Scientist: The target is a bacterial HTH HARE-type domain-containing protein: MKKMKNGKIIRKKRSKPTSYEAAKSLVTITEEVTAQVLIDRLIDLGRREIPTKRSLSAMMKKDRDFETVPTTSSRGPTTFRRIA

The starting binder is a nanobody, numbered sequentially along its chain: DVQLVESGGGLVNPGGSLRLSCAASGRTSSISTMGWFRQAPGKEREFVVAIIADVPIKDAVSLEGRFTISRDNAKNTVYLQINSLRPEDTAVYYCASLFSSKSVITRKPDSVDYWGQGTLVTVSS

The two are predicted to dock like this:
């Protein structure tokens, strides 16, 4: 939620398309990845702003271009497949 | 199994340009990263540039702006444009690809899953 202050400029959210779109652009269609793989790729590209694993995973869960991949283990990171 | 075939190597004068091609065939849907390495005489094979999906990944050599990778999805082909060629660029250039499960970029030859046979670039001195 936005923060309210007495007449001072309220910091707005950064543009979501630059960070998330950058991460998503590193995934080919049909590829199965975890959020950590994308973080590692963003770091390798030298990006200054790296999303947290939790934030990235949450956005991927909301994105209709990804689906979660069922695993045989109840442990471990969520695996996503890019479908579009 | 994936097959990579390079072409476009040859002899060029300093300051010239070359465009190398790497055509991929076989099970290309398992490939997310393609790129180029080179090996000069007496040296280890070194990373030049790669592309993950549509995003280039570069090393210090390619950061001079002389090496540009691009991809033609219709032909399953990646290209290496080399401009302002120098005698130090003389090497065998190898196309490389990786399975999509890898989290670390292909800067090391040991991480590469498929290699082409290489194409020789000679820059006269």
């Amino acid at each position: 939620m936005k923060k309210m202050k007495n007449g001072k400029i309220i910091r707005k959210k950064r543009s979501k398309p630059t960070s998330y779109e950058a991460a998503k652009s590193l995934v080919t269609i049909t590829e199965e990845v975890t959020a950590q793989v994308l973080i590692d790729r963003l770091i390798d590209l030298g990006r200054r702003e790296i999303p947290t694993k939790r934030s990235l995973s949450a956005m991927m869960k909301k994105d209709r271009d990804f689906e979660t991949v069922p695993t045989t283990s109840s442990r471990g990171p969520t695996t996503f497949r890019r479908i579009a | 199994d994936v097959q990579l075939v390079e072409s476009g190597g040859g002899l060029v004068n300093p300051g010239g340009s070359l465009r190398l091609s790497c055509a991929a065939s076989g099970r290309t849907s398992s490939i997310s990263t393609m790129g180029w390495f080179r090996q000069a005489p007496g040296k280890e094979r070194e990373f030049v540039v790669a592309i993950i999906a549509d995003v280039p990944i570069k090393d210090a050599v390619s950061l001079e702006g002389r090496f540009t990778i691009s991809r033609d999805n219709a032909k399953n082909t990646v290209y290496l444009q080399i401009n302002s060629l120098r005698p130090e660029d003389t090497a065998v250039y190898y196309c490389a690809s990786l399975f999509s499960s890898k989290s670390v970029i292909t800067r090391k030859p040991d991480s590469v899953d498929y290699w082409g046979q290489g194409t020789l670039v000679t820059v006269s001195s």

Colleague: All structures and effects on binding here come from computation, not from measurement.

Scientist: In the binder's CDR2, Ala53 rests against target Leu26. What happens with proline in place of Ala53?

Colleague: Predicted affinity decreases, and no reliable binding pose emerges. Proline restricts the backbone and removes its amide hydrogen, which this loop may not tolerate.

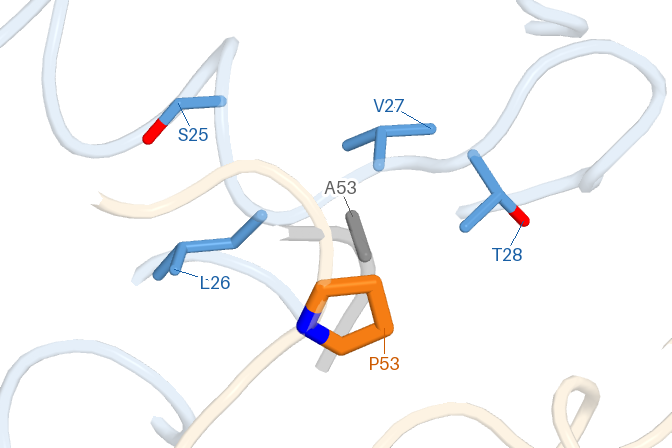
Proline in place of Ala53 near target Ser25, Leu26 and Thr28, with the old side chain gray, the new one orange and target residues blue. Dashes in these pictures mark polar contacts in a single prediction; the description keeps to bonds found in a majority of the models.

Scientist: Also in CDR2, Ile52 contacts target Leu26 and Arg41, and Val55 contacts target Leu26 and Leu45. What about phenylalanine in place of Ile52 with leucine in place of Val55?

Colleague: That variant ranks lower, and its placement is uncertain. Both side chains grow, so crowding around Leu26 is plausible, but neither edit can be singled out.

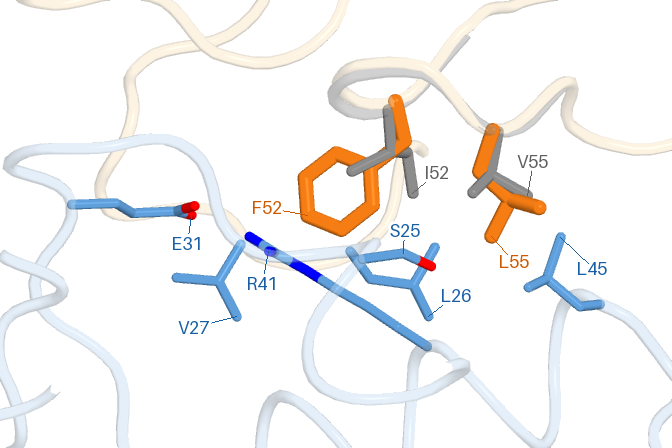
Phenylalanine in place of Ile52 and leucine in place of Val55, overlaid on the earlier pose near target Leu26, Arg41 and Leu45.

Scientist: In CDR3, Lys102 grazes target Val37 and Arg41, while Thr106 has no consistent partner. Suppose we have arginine in place of Lys102 and valine in place of Thr106?

Colleague: The pair is expected to enhance affinity and becomes the baseline. Arg102 only brushes Val37, but Val106 lies against target Asp44 and hydrogen-bonds to it through the backbone. Binder Ile57 also reaches Asp44, and binder Val104 and Ile105 engage target Asp40, though Val55 leaves Leu45. CDR3 seems to settle better along this helix.

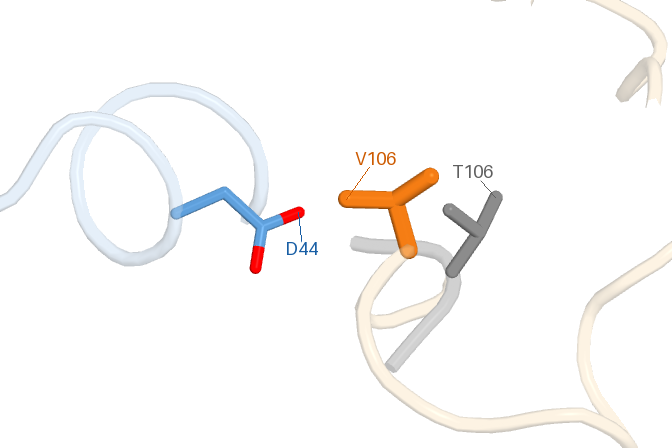
Valine in place of Thr106 beside target Asp44, with the old binder overlaid on the new pose.

Scientist: Binder Ser103 now hydrogen-bonds to target Asp40, and Ile52 still touches Leu26 and Arg41. How does leucine in place of Ile52 fare with proline in place of Ser103?

Colleague: The calculation disfavors it. Leu52 keeps both partners, but Pro103 only skims Asp40 and Arg41. The binder shifts, losing the hydrogen bond from its Ser32 to Arg41, along with its Val55 contact to target Ser25 and Ile57 contact to Asp44. The missing serine hydroxyl may contribute.

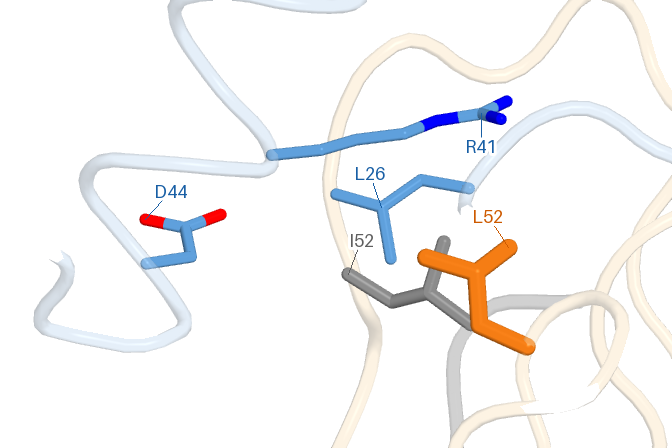
Leucine in place of Ile52, with target Leu26, Arg41 and Asp44.

Scientist: Binder Ile105 sits against target Asp40 and Ile43, and binder Arg107 hydrogen-bonds to the backbone of Asp44. What about leucine in place of Ile105 and tyrosine in place of Arg107?

Colleague: Predicted affinity decreases sharply, with no dependable pose. Removing a positive charge near two aspartates could be costly, though the leucine may share responsibility.

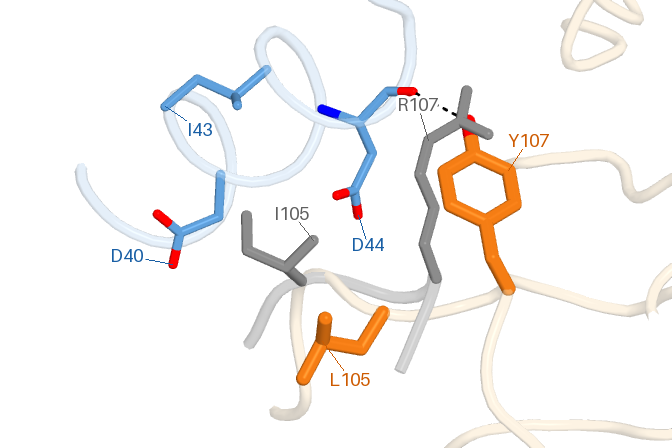
Leucine in place of Ile105 and tyrosine in place of Arg107, near target Asp40, Ile43 and Asp44.

Scientist: Ser32, in CDR1, bonds to target Arg41. Take glutamate in place of Ser32, plus lysine in place of Ile105, that neighbor of Asp40 and Ile43.

Colleague: This ranks far lower, and the binder finds no convincing position. Glutamate might seem a match for Arg41, but target Glu31 is also nearby and could repel it. The lysine's effect can't be separated out.

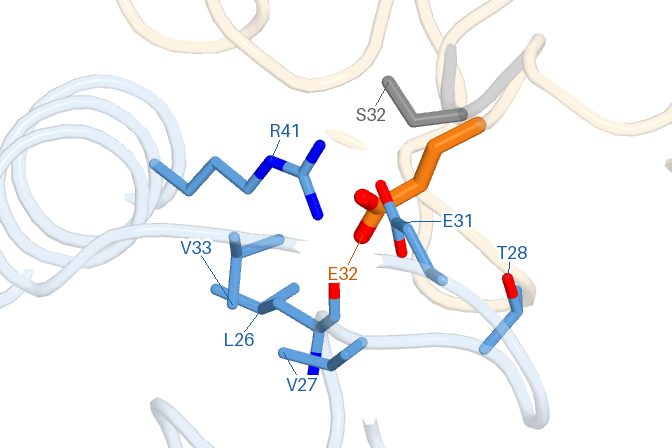
Glutamate in place of Ser32, overlaid on the earlier pose near target Glu31 and Arg41.

Scientist: And histidine in place of Ile105 alone, at that same contact with Asp40 and Ile43?

Colleague: Predicted affinity increases, so histidine joins the baseline. It keeps both contacts and also touches and hydrogen-bonds to Asp44, although the backbone bond from Val104 to Asp40 disappears. A ring that can both pack and donate a hydrogen bond probably suits this partly acidic surface.

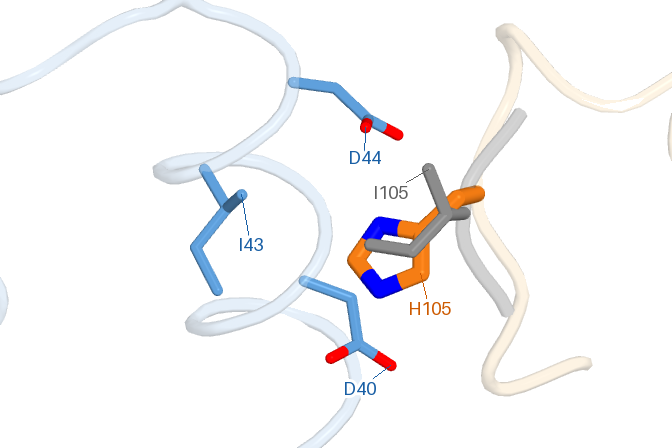
Histidine in place of Ile105, with target Asp40, Ile43 and Asp44.

Scientist: Binder Arg102 only brushes target Val37. What does going back, with lysine in place of Arg102, do?

Colleague: The ranking is essentially unchanged, and the baseline keeps arginine. Lysine makes the same glancing contact. That suggests the valine at binder position 106 accounts for most of the earlier pair's gain.

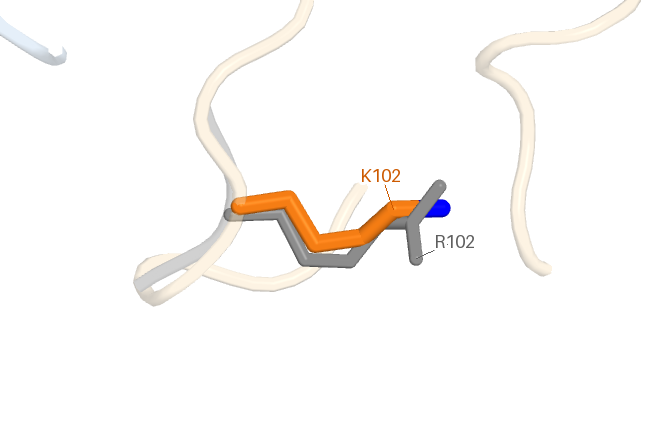
Lysine in place of Arg102, with no target residue close enough to draw.

Scientist: What about threonine in place of Ser103, the binder residue whose hydroxyl bonds to Asp40?

Colleague: It is expected to reduce affinity. Threonine has a hydroxyl too, yet makes only faint contact with target Gln36, Val37 and Asp40. Binder His105 also loses its hold on Ile43 and Asp44. The extra methyl group may disturb how the loop sits.

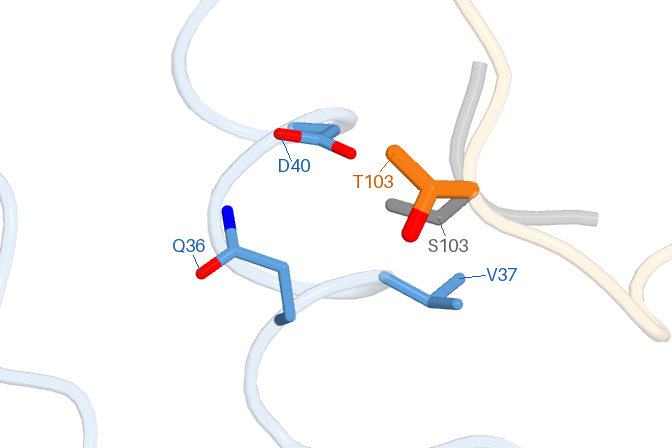
Threonine in place of Ser103, near target Gln36, Val37 and Asp40.

Scientist: Binder Ser32 and Ser103 bond to Arg41 and Asp40, respectively. How about glutamate in place of Ser32 with glycine in place of Ser103?

Colleague: The calculation strongly disfavors that. The pose moves, Glu32 of the binder presses against the like-charged target Glu31, and Gly103 scarcely reaches Val37 and Asp40. Both hydrogen bonds are gone, and repulsion probably adds to the cost.

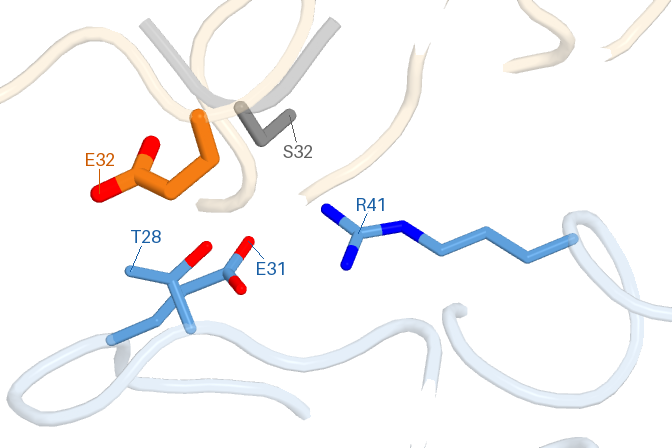
Glutamate in place of Ser32, with target Thr28, Glu31 and Arg41.

Scientist: In CDR3, Ser101 lightly touches target Glu32 and Val37. What follows from glycine in place of Ser101?

Colleague: This variant ranks higher and becomes the baseline. The glycine backbone hydrogen-bonds to Glu31, on a target strand, and binder Val104 regains its backbone bond to Asp40. Glycine's flexibility may let the loop satisfy both.

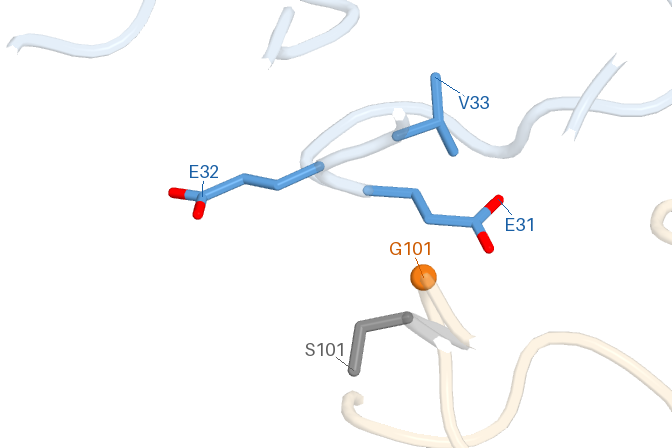
Glycine in place of Ser101, near target Glu31, Glu32 and Val33.

Scientist: Binder Ile52 contacts Leu26 and Arg41, and binder Val55 now contacts Ser25 and Leu26. What about threonine in place of Ile52 and phenylalanine in place of Val55?

Colleague: A large decrease in affinity is predicted, without a trustworthy pose. Threonine offers Leu26 less nonpolar surface, and phenylalanine may be too bulky. Either or both could be responsible.

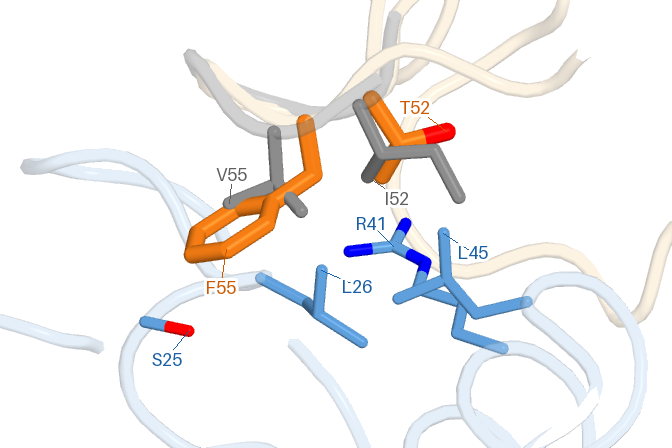
Threonine in place of Ile52 and phenylalanine in place of Val55, near target Ser25, Leu26, Arg41 and Leu45.

Scientist: Binder Ala53 rests on Leu26, while Leu98 in CDR3 makes no lasting target contact. Consider asparagine in place of Ala53 and isoleucine in place of Leu98.

Colleague: The calculation favors this pair, and both edits enter the baseline. Asn53 keeps the Leu26 contact, hydrogen-bonds to the backbone of Ser25, and both touches and hydrogen-bonds to Thr28 in the adjoining target loop. Ile98 stays off the interface. The amide's new bonds are the likelier explanation, though no variant isolates them.

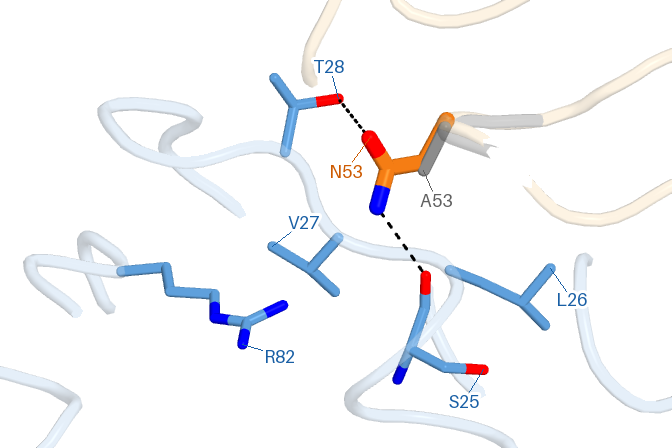
Asparagine in place of Ala53, with target Ser25, Leu26 and Thr28.

Scientist: Binder Arg102 grazes Val37 and Arg41, and His105 contacts Asp40, Ile43 and Asp44, bonding to the last. What about lysine in place of Arg102 with arginine in place of His105?

Colleague: Predicted affinity stays about level, so the baseline stands. Lys102 just brushes Val37. Arg105 keeps histidine's partners and forms a salt bridge with Asp44, as does binder Arg107. The cost of pulling charged groups out of water may offset those bridges.

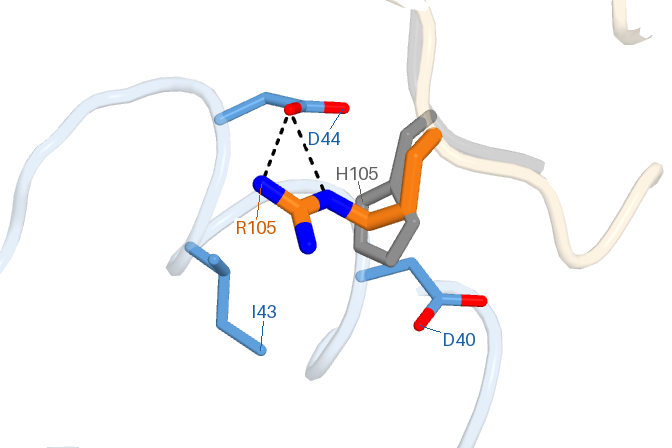
Arginine in place of His105, with target Asp40, Ile43 and Asp44.

Scientist: Binder Val104 bonds to Asp40 through its backbone. What happens with tyrosine in place of Val104?

Colleague: It is expected to reduce affinity substantially. Tyrosine gains a hydrogen bond to target Arg41, but the backbone bond is lost and His105 no longer packs against Asp44. Accommodating the large ring probably displaces the loop.

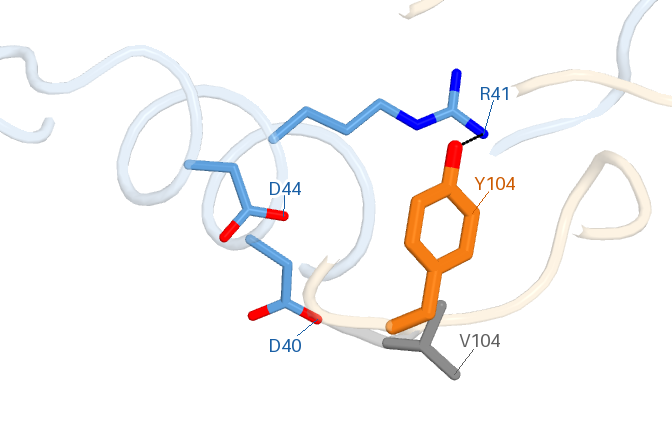
Tyrosine in place of Val104, near target Asp40, Arg41 and Asp44.

Scientist: Further along CDR3, Val112 has no stable contact with the target. And glutamine in place of Val112?

Colleague: It ranks about the same, and valine stays. Glutamine finds no steady partner either, which likely explains the indifference.

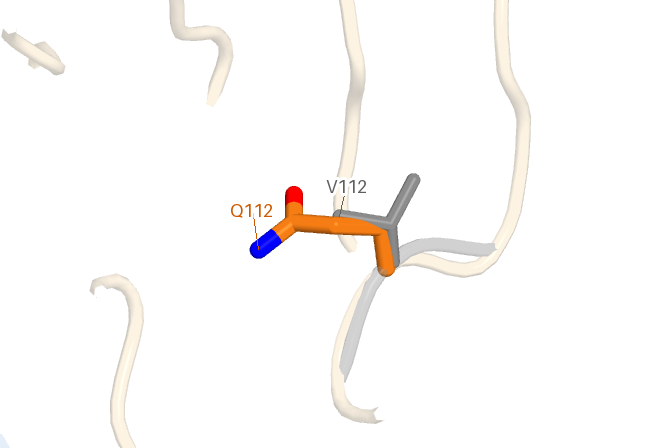
Glutamine in place of Val112, with no target residue close enough to draw.

Scientist: Which design comes out best overall?

Colleague: The one carrying Asn53, Ile98, Gly101, Arg102, His105 and Val106. It ranks far above the start, with a confidently predicted interface.

Its sequence is: DVQLVESGGGLVNPGGSLRLSCAASGRTSSISTMGWFRQAPGKEREFVVAIINDVPIKDAVSLEGRFTISRDNAKNTVYLQINSLRPEDTAVYYCASIFSGRSVHVRKPDSVDYWGQGTLVTVSS

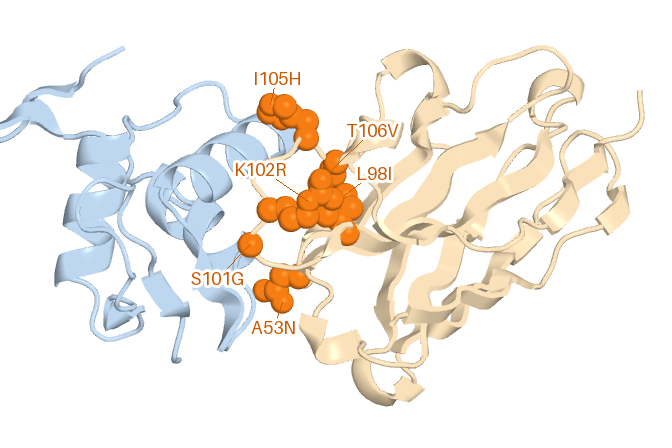
The whole final complex, with the target pale blue, the binder pale orange and side chains that differ from the start as orange spheres.

Scientist: So what does this target want from a binder?

Colleague: The predictions favor a CDR3 that follows the target helix bearing Asp40 and Asp44. That takes a small hydroxyl from Ser103, a side chain at 105 that packs and donates a hydrogen bond, such as histidine or arginine, and backbone bonds from Val104 and Val106. Binder Arg107 bonds to the Asp44 backbone, while Ser100 and a flexible Gly101 meet target Glu31.

In CDR2, they favor moderately sized nonpolar residues, with Ile52 and Val55 on target Leu26 and Ile57 on Asp44 and Leu45, plus an amide at 53 for target Ser25 and Thr28. In CDR1, a small, neutral Ser32 serves target Arg41.

They argue against proline at binder position 53, tyrosine at 104 and replacing Ser103. Variants with glutamate at 32 or phenylalanine at 52 or 55 also rank lower, though always alongside another edit. The swaps at 102 and 112 make little predicted difference.